# Mutating a nanobody against a bacterial DNA-binding domain protein

The target is a bacterial methylated-DNA-[protein]-cysteine S-methyltransferase DNA binding domain-containing protein.

Target sequence: MTKFQNTFDRAVWKIVSEIPRGRVMSYGDVARAAGYPRHARMVSKAISRSQETLPWYRVVRSDRTLAFEYGSDAYQKQQKLLKNEGVKIINKKVLSAESEKDKDLDEILWGPSDI

Starting nanobody, numbered sequentially along the chain: EVQLVESGGGLVQPGGSLRLSCAASGRTSSIDIMAWYRQAPGKGRELVAGIFSDGTTKYADSVKGRFTISRDNAKNTLYLQMNSLRPEDTAVYYCVAAKLYRTGFGYYPYRSFVYWGQGTLVTVSS

Structure prediction before any mutation:
């Protein structure tokens, strides 16, 4: 494992582990938050190299679709995990964010309450 | 590493005013939101007001129209102007600073970049 890959992976793992229950990020969002905005294509491999279980299912494509082919076992697993956390999926897409001005500031800072 | 130091607390009569300050130092260019929280004796901490780096503000309903949050970006200082103070405003007031990452699905805090000050006591009493 190269020094770059090790540093990249740890940054990705940290960001993914911090995605709150009931929320998602795109692969591009994760890369940007990790400090590597031009390396979105490497995020899925970094997630797969984690020895700790990450909430991988909270990472979706930038077009809001789930990461796997529709109807596959992996797609159905990701869909179920997200739905169990209250994430709404309409027409194969996760609902887009609404204006941040309408959200409670506590929700912005700390995420949704436990469910 | 960000350090937050609150000041301006004290004893004031009902109907009076105070201005709280929170001086931020360290890696302050990474701060996306600053906020005031307060904790009254025997109660949990509650949000008072917040301000994003773009100037957007939000207030708890209990303080709207009485409190004004502002930020001086050049000085990295957060202010809370508190007018028409009431005894129920008595609390320790804490400054909070956080880095947010914007996503296609909303704003989320970097958990490793959330900092709290030590607090300043505000007492509203005759």
């Amino acid at each position: 494992m190269t020094k770059f890959q090790n540093t990249f992976d740890r940054a990705v793992w940290k960001i993914v582990s911090e995605i709150p229950r009931g929320r998602v990020m795109s692969y591009g969002d994760v890369a940007r938050a990790a400090g590597y905005p031009r390396h979105a294509r490497m995020v899925s491999k970094a997630i797969s190299r984690s020895q700790e279980t990450l909430p991988w299912y909270r990472v979706v494509r930038s077009d809001r679709t789930l990461a796997f082919e529709y109807g596959s076992d992996a797609y159905q697993k990701q869909q179920k995990l997200l739905k169990n956390e209250g994430v709404k999926i309409i027409n194969k897409k996760v609902l887009s964010a609404e204006s941040e001005k309408d959200k409670d500031l506590d929700e912005i800072l700390w995420g949704p309450s436990d469910i | 590493e960000v350090q937050l130091v609150e000041s301006g607390g004290g004893l004031v009569q009902p109907g009076g005013s105070l201005r709280l300050s929170c001086a931020a130092s360290g890696r302050t260019s990474s701060i996306d939101i600053m906020a005031w929280y307060r904790q009254a004796p025997g109660k949990g901490r509650e949000l008072v007001a917040g301000i994003f780096s773009d100037g957007t503000t939000k207030y708890a309903d209990s303080v709207k129209g009485r409190f004004t949050i502002s930020r001086d970006n050049a000085k990295n200082t957060l202010y809370l102007q508190m007018n028409s103070l009431r005894p129920e405003d008595t609390a320790v007031y804490y400054c909070v600073a956080a880095k947010l990452y914007r996503t296609g699905f909303g704003y989320y805090p970097y958990r490793s970049f959330v900092y709290w000050g030590q607090g300043t006591l505000v007492t509203v009493s005759s």

All structures and binding changes are computed predictions, unconfirmed by measurement.

## Trial 1

T103G + Y108G + P109Y + R111P ranks lower than the starting design, which remains the running best. In the binder's CDR3 loop, Tyr108 originally rests against target Pro20, Arg23 and Met25 and hydrogen-bonds to the Val24 backbone. Binder Arg111 bonds to the backbone of target Trp110. Glycine and proline probably forfeit these interactions, but the variant cannot be placed reliably.

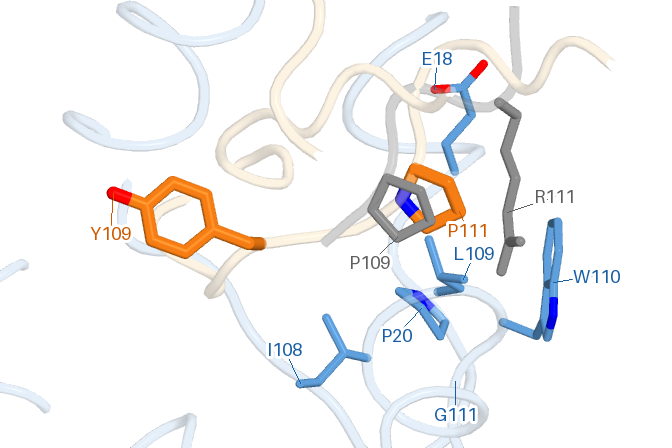
R111P and P109Y, overlaid on the earlier pose near target Leu109 and Trp110, with old side chains gray, new ones orange and target residues blue. In every panel, a dashed line is a polar contact in that particular model; the text goes by what most predictions agree on, which may be fewer bonds.

## Trial 2

T56E + K58W + T103Y + Y107N is predicted to impair binding. Its contacts are uncertain. In the running best, binder Lys58 bonds to the backbone of target Lys101, and binder Thr103 sits against target Met25 and Asp29. Tyrosine may be too bulky for the latter spot, though any of the mutations could be responsible.

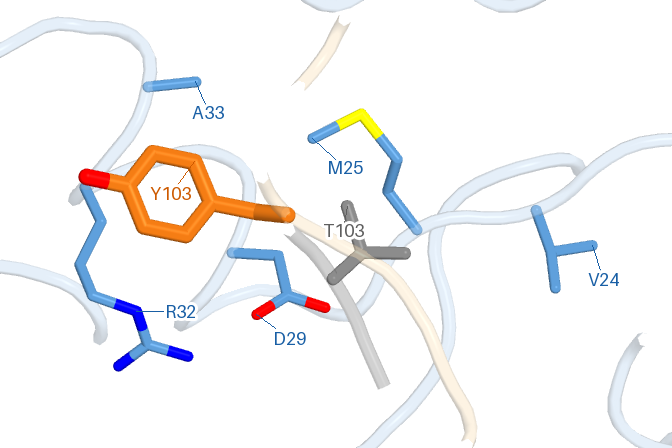
T103Y beside target Met25, Asp29 and Arg32.

## Trial 3

F105G + R111H is expected to hurt. Binder Phe105 ordinarily lies among target Val24, Met25, Ser26, Val60, Arg64 and Val94. Glycine plausibly leaves this largely nonpolar patch uncovered, while histidine may not reach the target Trp110 backbone as arginine does. No dependable pose is available to check either idea.

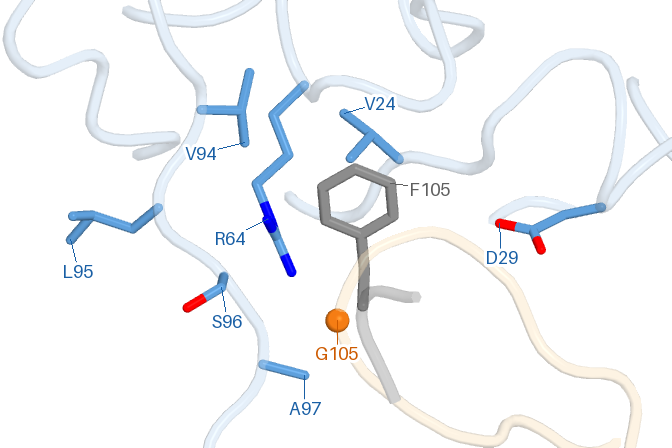
F105G, overlaid on the earlier pose near target Val24, Arg64 and Val94.

## Trial 4

T56I + K58Y + G106L + R111S ranks worse. Binder Thr56 and Gly106 only graze the target beforehand, whereas binder Lys58 and Arg111 both donate hydrogen bonds to its backbone. Losing those long, flexible donors may outweigh any added hydrophobic surface, although the new geometry is unresolved.

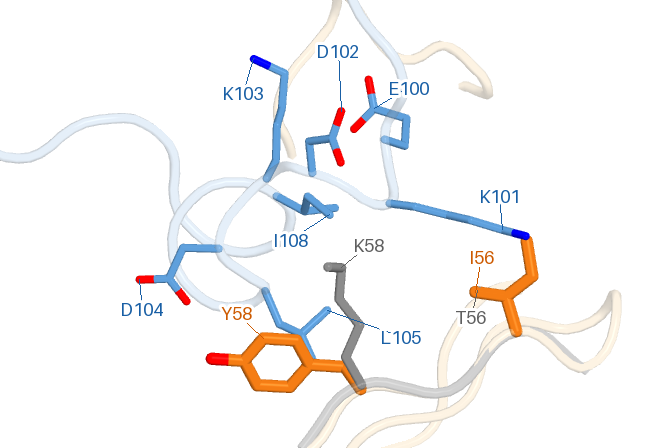
K58Y and T56I, superimposed on the earlier pose near target Lys101, Asp102 and Leu105.

## Trial 5

K58R + K99I + F105G + R111H is predicted to destabilize the complex, and the starting design stays. Binder Lys99 has no lasting contact to lose, and position 58 keeps its charge. No clear pose emerges, but the pair shared with trial 3, which strips away the binder's Phe105 ring, is a likely cause.

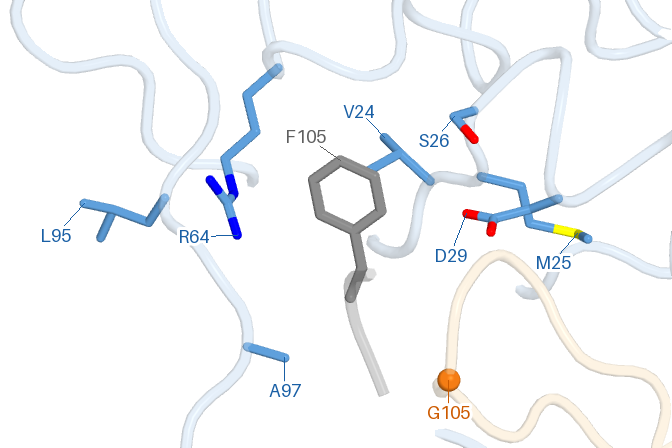
F105G, laid onto the earlier pose beside target Val24, Met25, Ser26 and Arg64.

## Trial 6

Y101F + T103G ranks higher and becomes the running best. Binder Tyr101 contacts target Ile15, Met25 and Ala33; phenylalanine keeps the last two and trades Ile15 for Arg32. Binder Gly103 gives up threonine's packing and just brushes target Asp29 and Arg32, while the binder's Phe105 backbone gains a hydrogen bond to target Arg23. Removing a hydroxyl and a branched side chain may let CDR3 settle more comfortably, but their contributions cannot be separated.

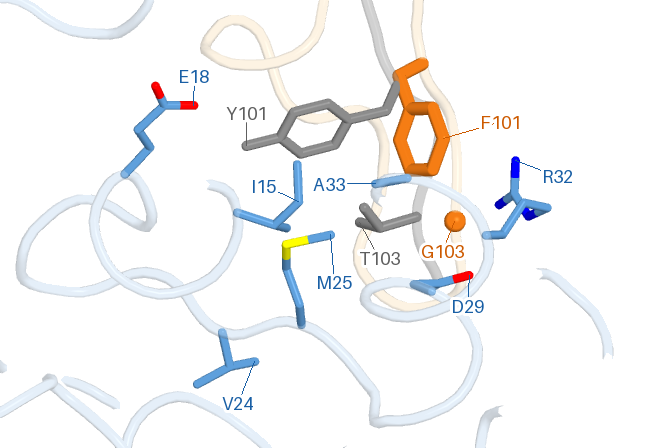
Y101F and T103G with target Met25, Asp29, Arg32 and Ala33.

## Trial 7

I33Y + Y110L is predicted to improve binding, and both mutations carry forward. Binder Leu110 packs against target Ile15 and Glu18, where tyrosine only skimmed Glu18, suggesting that leucine fits this helix better. In CDR1, Tyr33 keeps isoleucine's contact with target Leu105.

The pose also shifts. Binder Lys58 gains a salt bridge to target Asp106 as binder Tyr37 loses its bond there, and the binder's Arg111 backbone now bonds to target Glu18. The benefit may lie in this wider rearrangement.

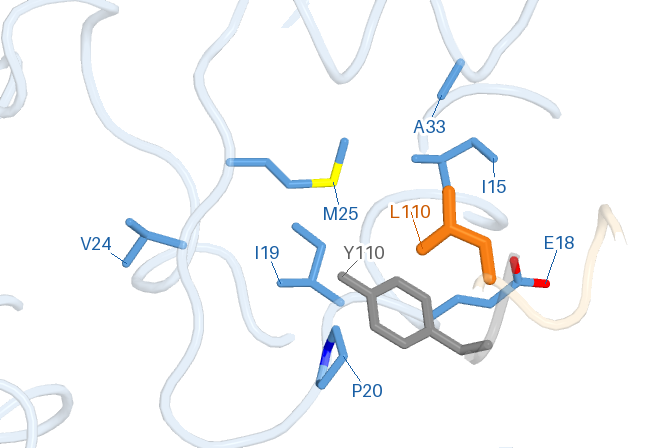
Y110L near target Ile15, Glu18 and Met25.

## Trial 8

F101W + G104D + F105M + R111P ranks far lower than the running best. Binder Asp104 forms a salt bridge with target Arg32 but approaches target Asp29, where like charges probably repel. Binder Trp101 loses phenylalanine's contacts with target Met25 and Asp29, binder Met105 misses target Val60, and binder Pro111 lets go of target Ile108. The backbone hydrogen bond from binder Arg102 to target Arg32 also disappears. The new polar contacts apparently cannot compensate.

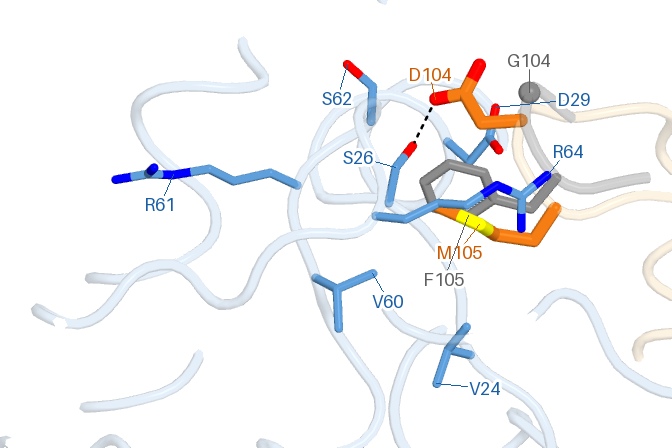
F105M and G104D among target Ser26, Asp29, Val60 and Arg64.

## Trial 9

P109Y + S112D is expected to hurt badly. Binder Pro109 nestles against target Asp104, Leu105 and Ile108; tyrosine instead meets target Trp110 and bonds to the Ile108 backbone. Binder Asp112 exchanges serine's hydrogen bonds to target Glu18 for a salt bridge with Lys14, perhaps because Glu18 repels it. The nanobody shifts, and its Phe101 and Arg102 lose their hold on target Arg32.

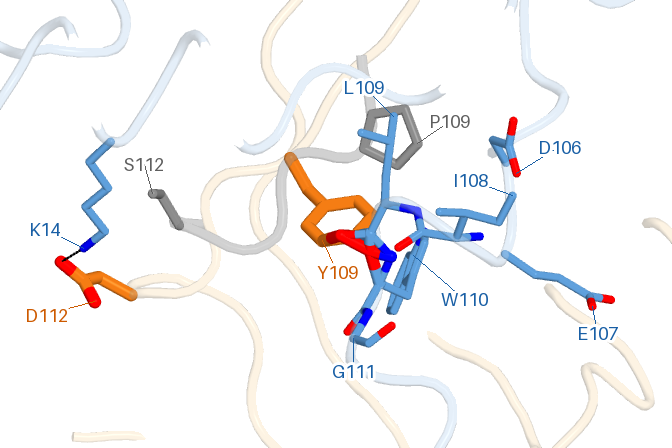
P109Y and S112D with target Lys14, Ile108 and Trp110.

## Trial 10

With F101N + Y108I + L110N + F113R, the design ranks much worse. In the running best, these binder positions together cover target Ile15, Val24, Met25 and Ala33. Making most of them polar, and removing the binder's Tyr108 ring, probably mismatches this hydrophobic surface. The variant's own placement is too uncertain to interpret.

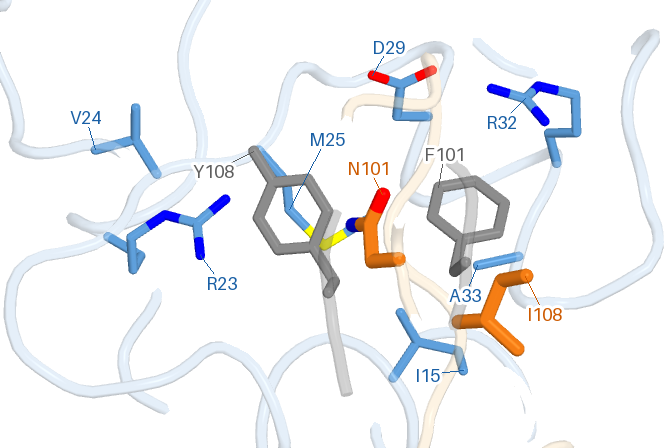
F101N and Y108I, overlaid on the earlier pose near target Arg23, Val24, Met25 and Ala33.

## Trial 11

A98L + S112M is predicted to impair binding. Binder Leu98 reaches target Leu109, where alanine made little contact, and binder Met112 leans on target Ile108. However, serine's hydrogen bonds to target Glu18 vanish, and binder Phe113 leaves target Ala33. Together with trial 9, this suggests that the Glu18 bonds are worth more than their replacements.

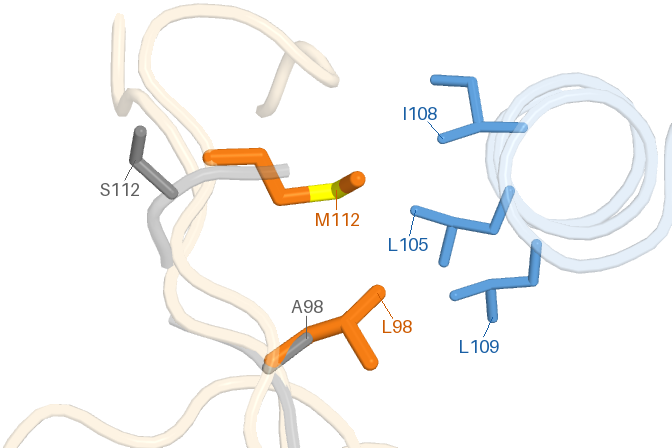
S112M and A98L near target Leu105, Ile108 and Leu109, with the old binder laid onto the new pose.

## Trial 12

Y59P + A98V + G104S + R111K is predicted to stabilize the complex and becomes the running best. Binder Ser104 keeps glycine's backbone hydrogen bond to target Asp29 and adds one through its side chain. A neutral hydroxyl plausibly suits this carboxylate better than the aspartate of trial 8, though its effect is not isolated.

Binder Lys111 retains target Glu18 but drops arginine's contacts with Ile108. Binder Val98 merely grazes target Leu109, and position 59 has no steady contact before or after, so contacts explain little about these three mutations.

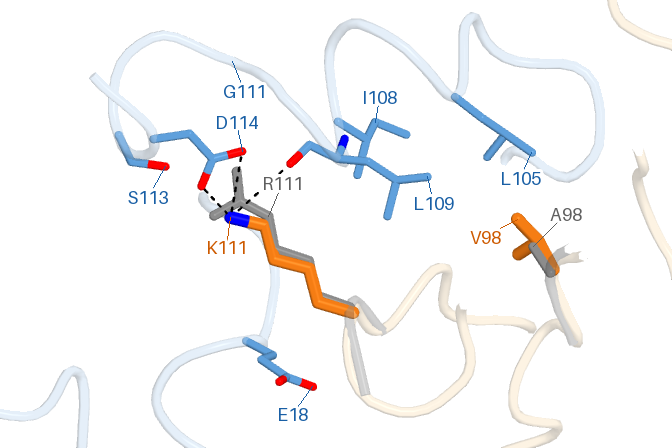
R111K and A98V with target Glu18, Ile108 and Leu109.

## Trial 13

V98F + F101R ranks far worse. Binder Phe98 packs more fully against target Leu109, but binder Arg101 finds no stable partner where phenylalanine touched target Met25, Asp29, Arg32 and Ala33. The binder also loses its Arg102 backbone bond and some Tyr108 packing. A positive charge probably sits poorly beside target Arg32, despite the nearby Asp29.

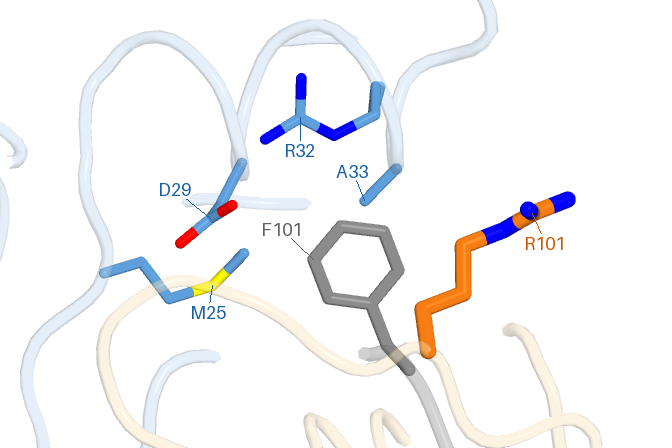
F101R with target Met25, Asp29, Arg32 and Ala33.

## Trial 14

For Y107D + P109Y, the prediction is strongly impaired binding, with no trustworthy pose. Binder Tyr107 normally lies against target Lys101 while its backbone bonds to target Arg23 and Ser99; aspartate would sacrifice the ring's packing. P109Y has now appeared in three lower-ranked variants, suggesting that compact, rigid proline better suits target Leu105 and Ile108.

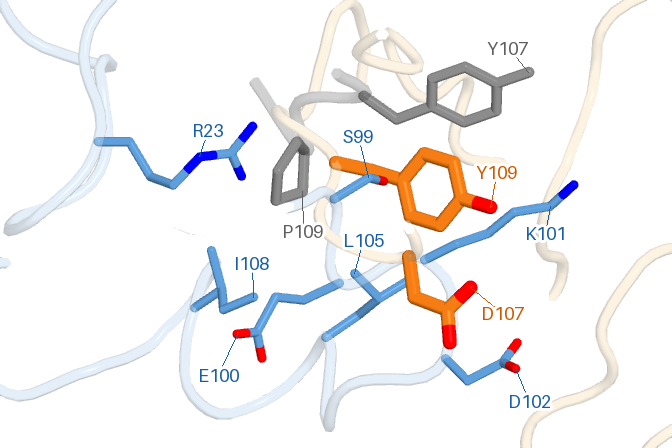
Y107D and P109Y, superimposed on the earlier pose near target Arg23, Lys101 and Ile108.

## Trial 15

S104A + F105D is predicted to destabilize the complex greatly. Binder Ala104 gains contacts with target Val24 and Met25 but lacks the hydroxyl that bonds to Asp29. Binder Asp105 abandons target Met25, Ser26, Val60, Ser62 and Arg64 for a salt bridge with Arg23. The pose moves, and binder Phe101 and Arg102 detach from target Arg32. A charge pair seems a poor substitute for the well-packed ring.

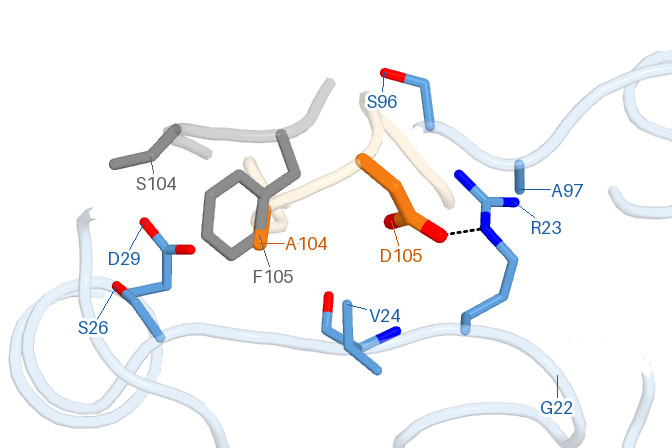
F105D and S104A beside target Arg23, Val24 and Asp29.

## Trial 16

Y33V + F101Y ranks much lower, leaving the running best unchanged. Binder Val33 scarcely reaches target Leu105, which tyrosine packed against. Binder Tyr101 keeps target Met25 and Ala33 but replaces packing on Asp29 and Arg32 with hydrogen bonds. The pose shifts, and binder Phe113 loses target Ala33. Either the smaller CDR1 side chain or accommodation of the hydroxyl could be costly.

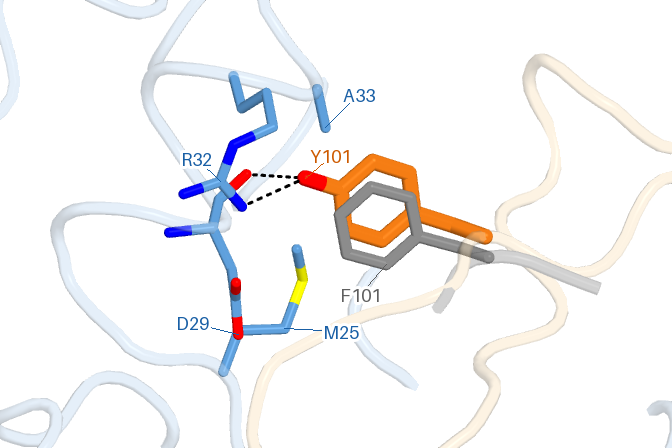
F101Y beside target Met25, Asp29, Arg32 and Ala33.

## Final design

The best design comes from trial 12 and carries I33Y + Y59P + A98V + Y101F + T103G + G104S + Y110L + R111K. It ranks far higher than the start, with moderate confidence in its predicted interface.

Final sequence: EVQLVESGGGLVQPGGSLRLSCAASGRTSSIDYMAWYRQAPGKGRELVAGIFSDGTTKPADSVKGRFTISRDNAKNTLYLQMNSLRPEDTAVYYCVAVKLFRGSFGYYPLKSFVYWGQGTLVTVSS

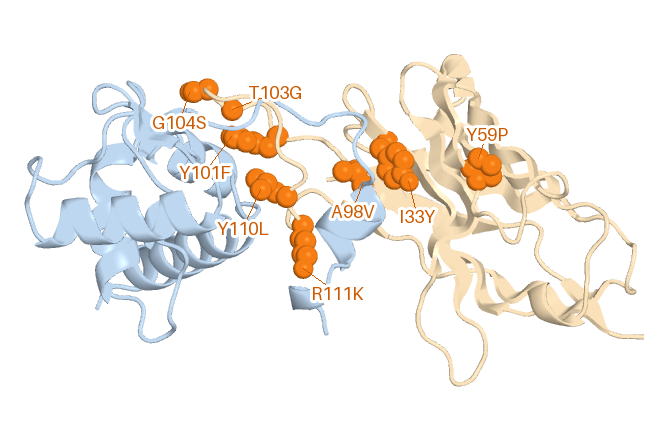
The whole final complex, with the target pale blue, the binder pale orange and side chains that differ from the start as orange spheres.

## What this target wants from a binder

The predictions favor an interface carried mainly by CDR3, although each preference is inferred from combined mutations. Aromatic binder residues Phe101, Phe105 and Tyr108 surround target Met25, with the Phe105 ring extending to target Val60 and Arg64. Small neutral donors suit the target's acids: binder Ser104 at target Asp29, and binder Ser112 at target Glu18. The favored binder also has glycine at 103, leucine at 110, and Tyr33 and Pro109 against target Leu105.

The predictions disfavor replacing those CDR3 rings with small or charged residues, placing aspartate at binder 104 or 112, and putting tyrosine at 109. They also favor preserving the backbone bond from binder Arg102 to target Arg32. New salt bridges are not expected to help when they come at the cost of this bond and the surrounding aromatic packing.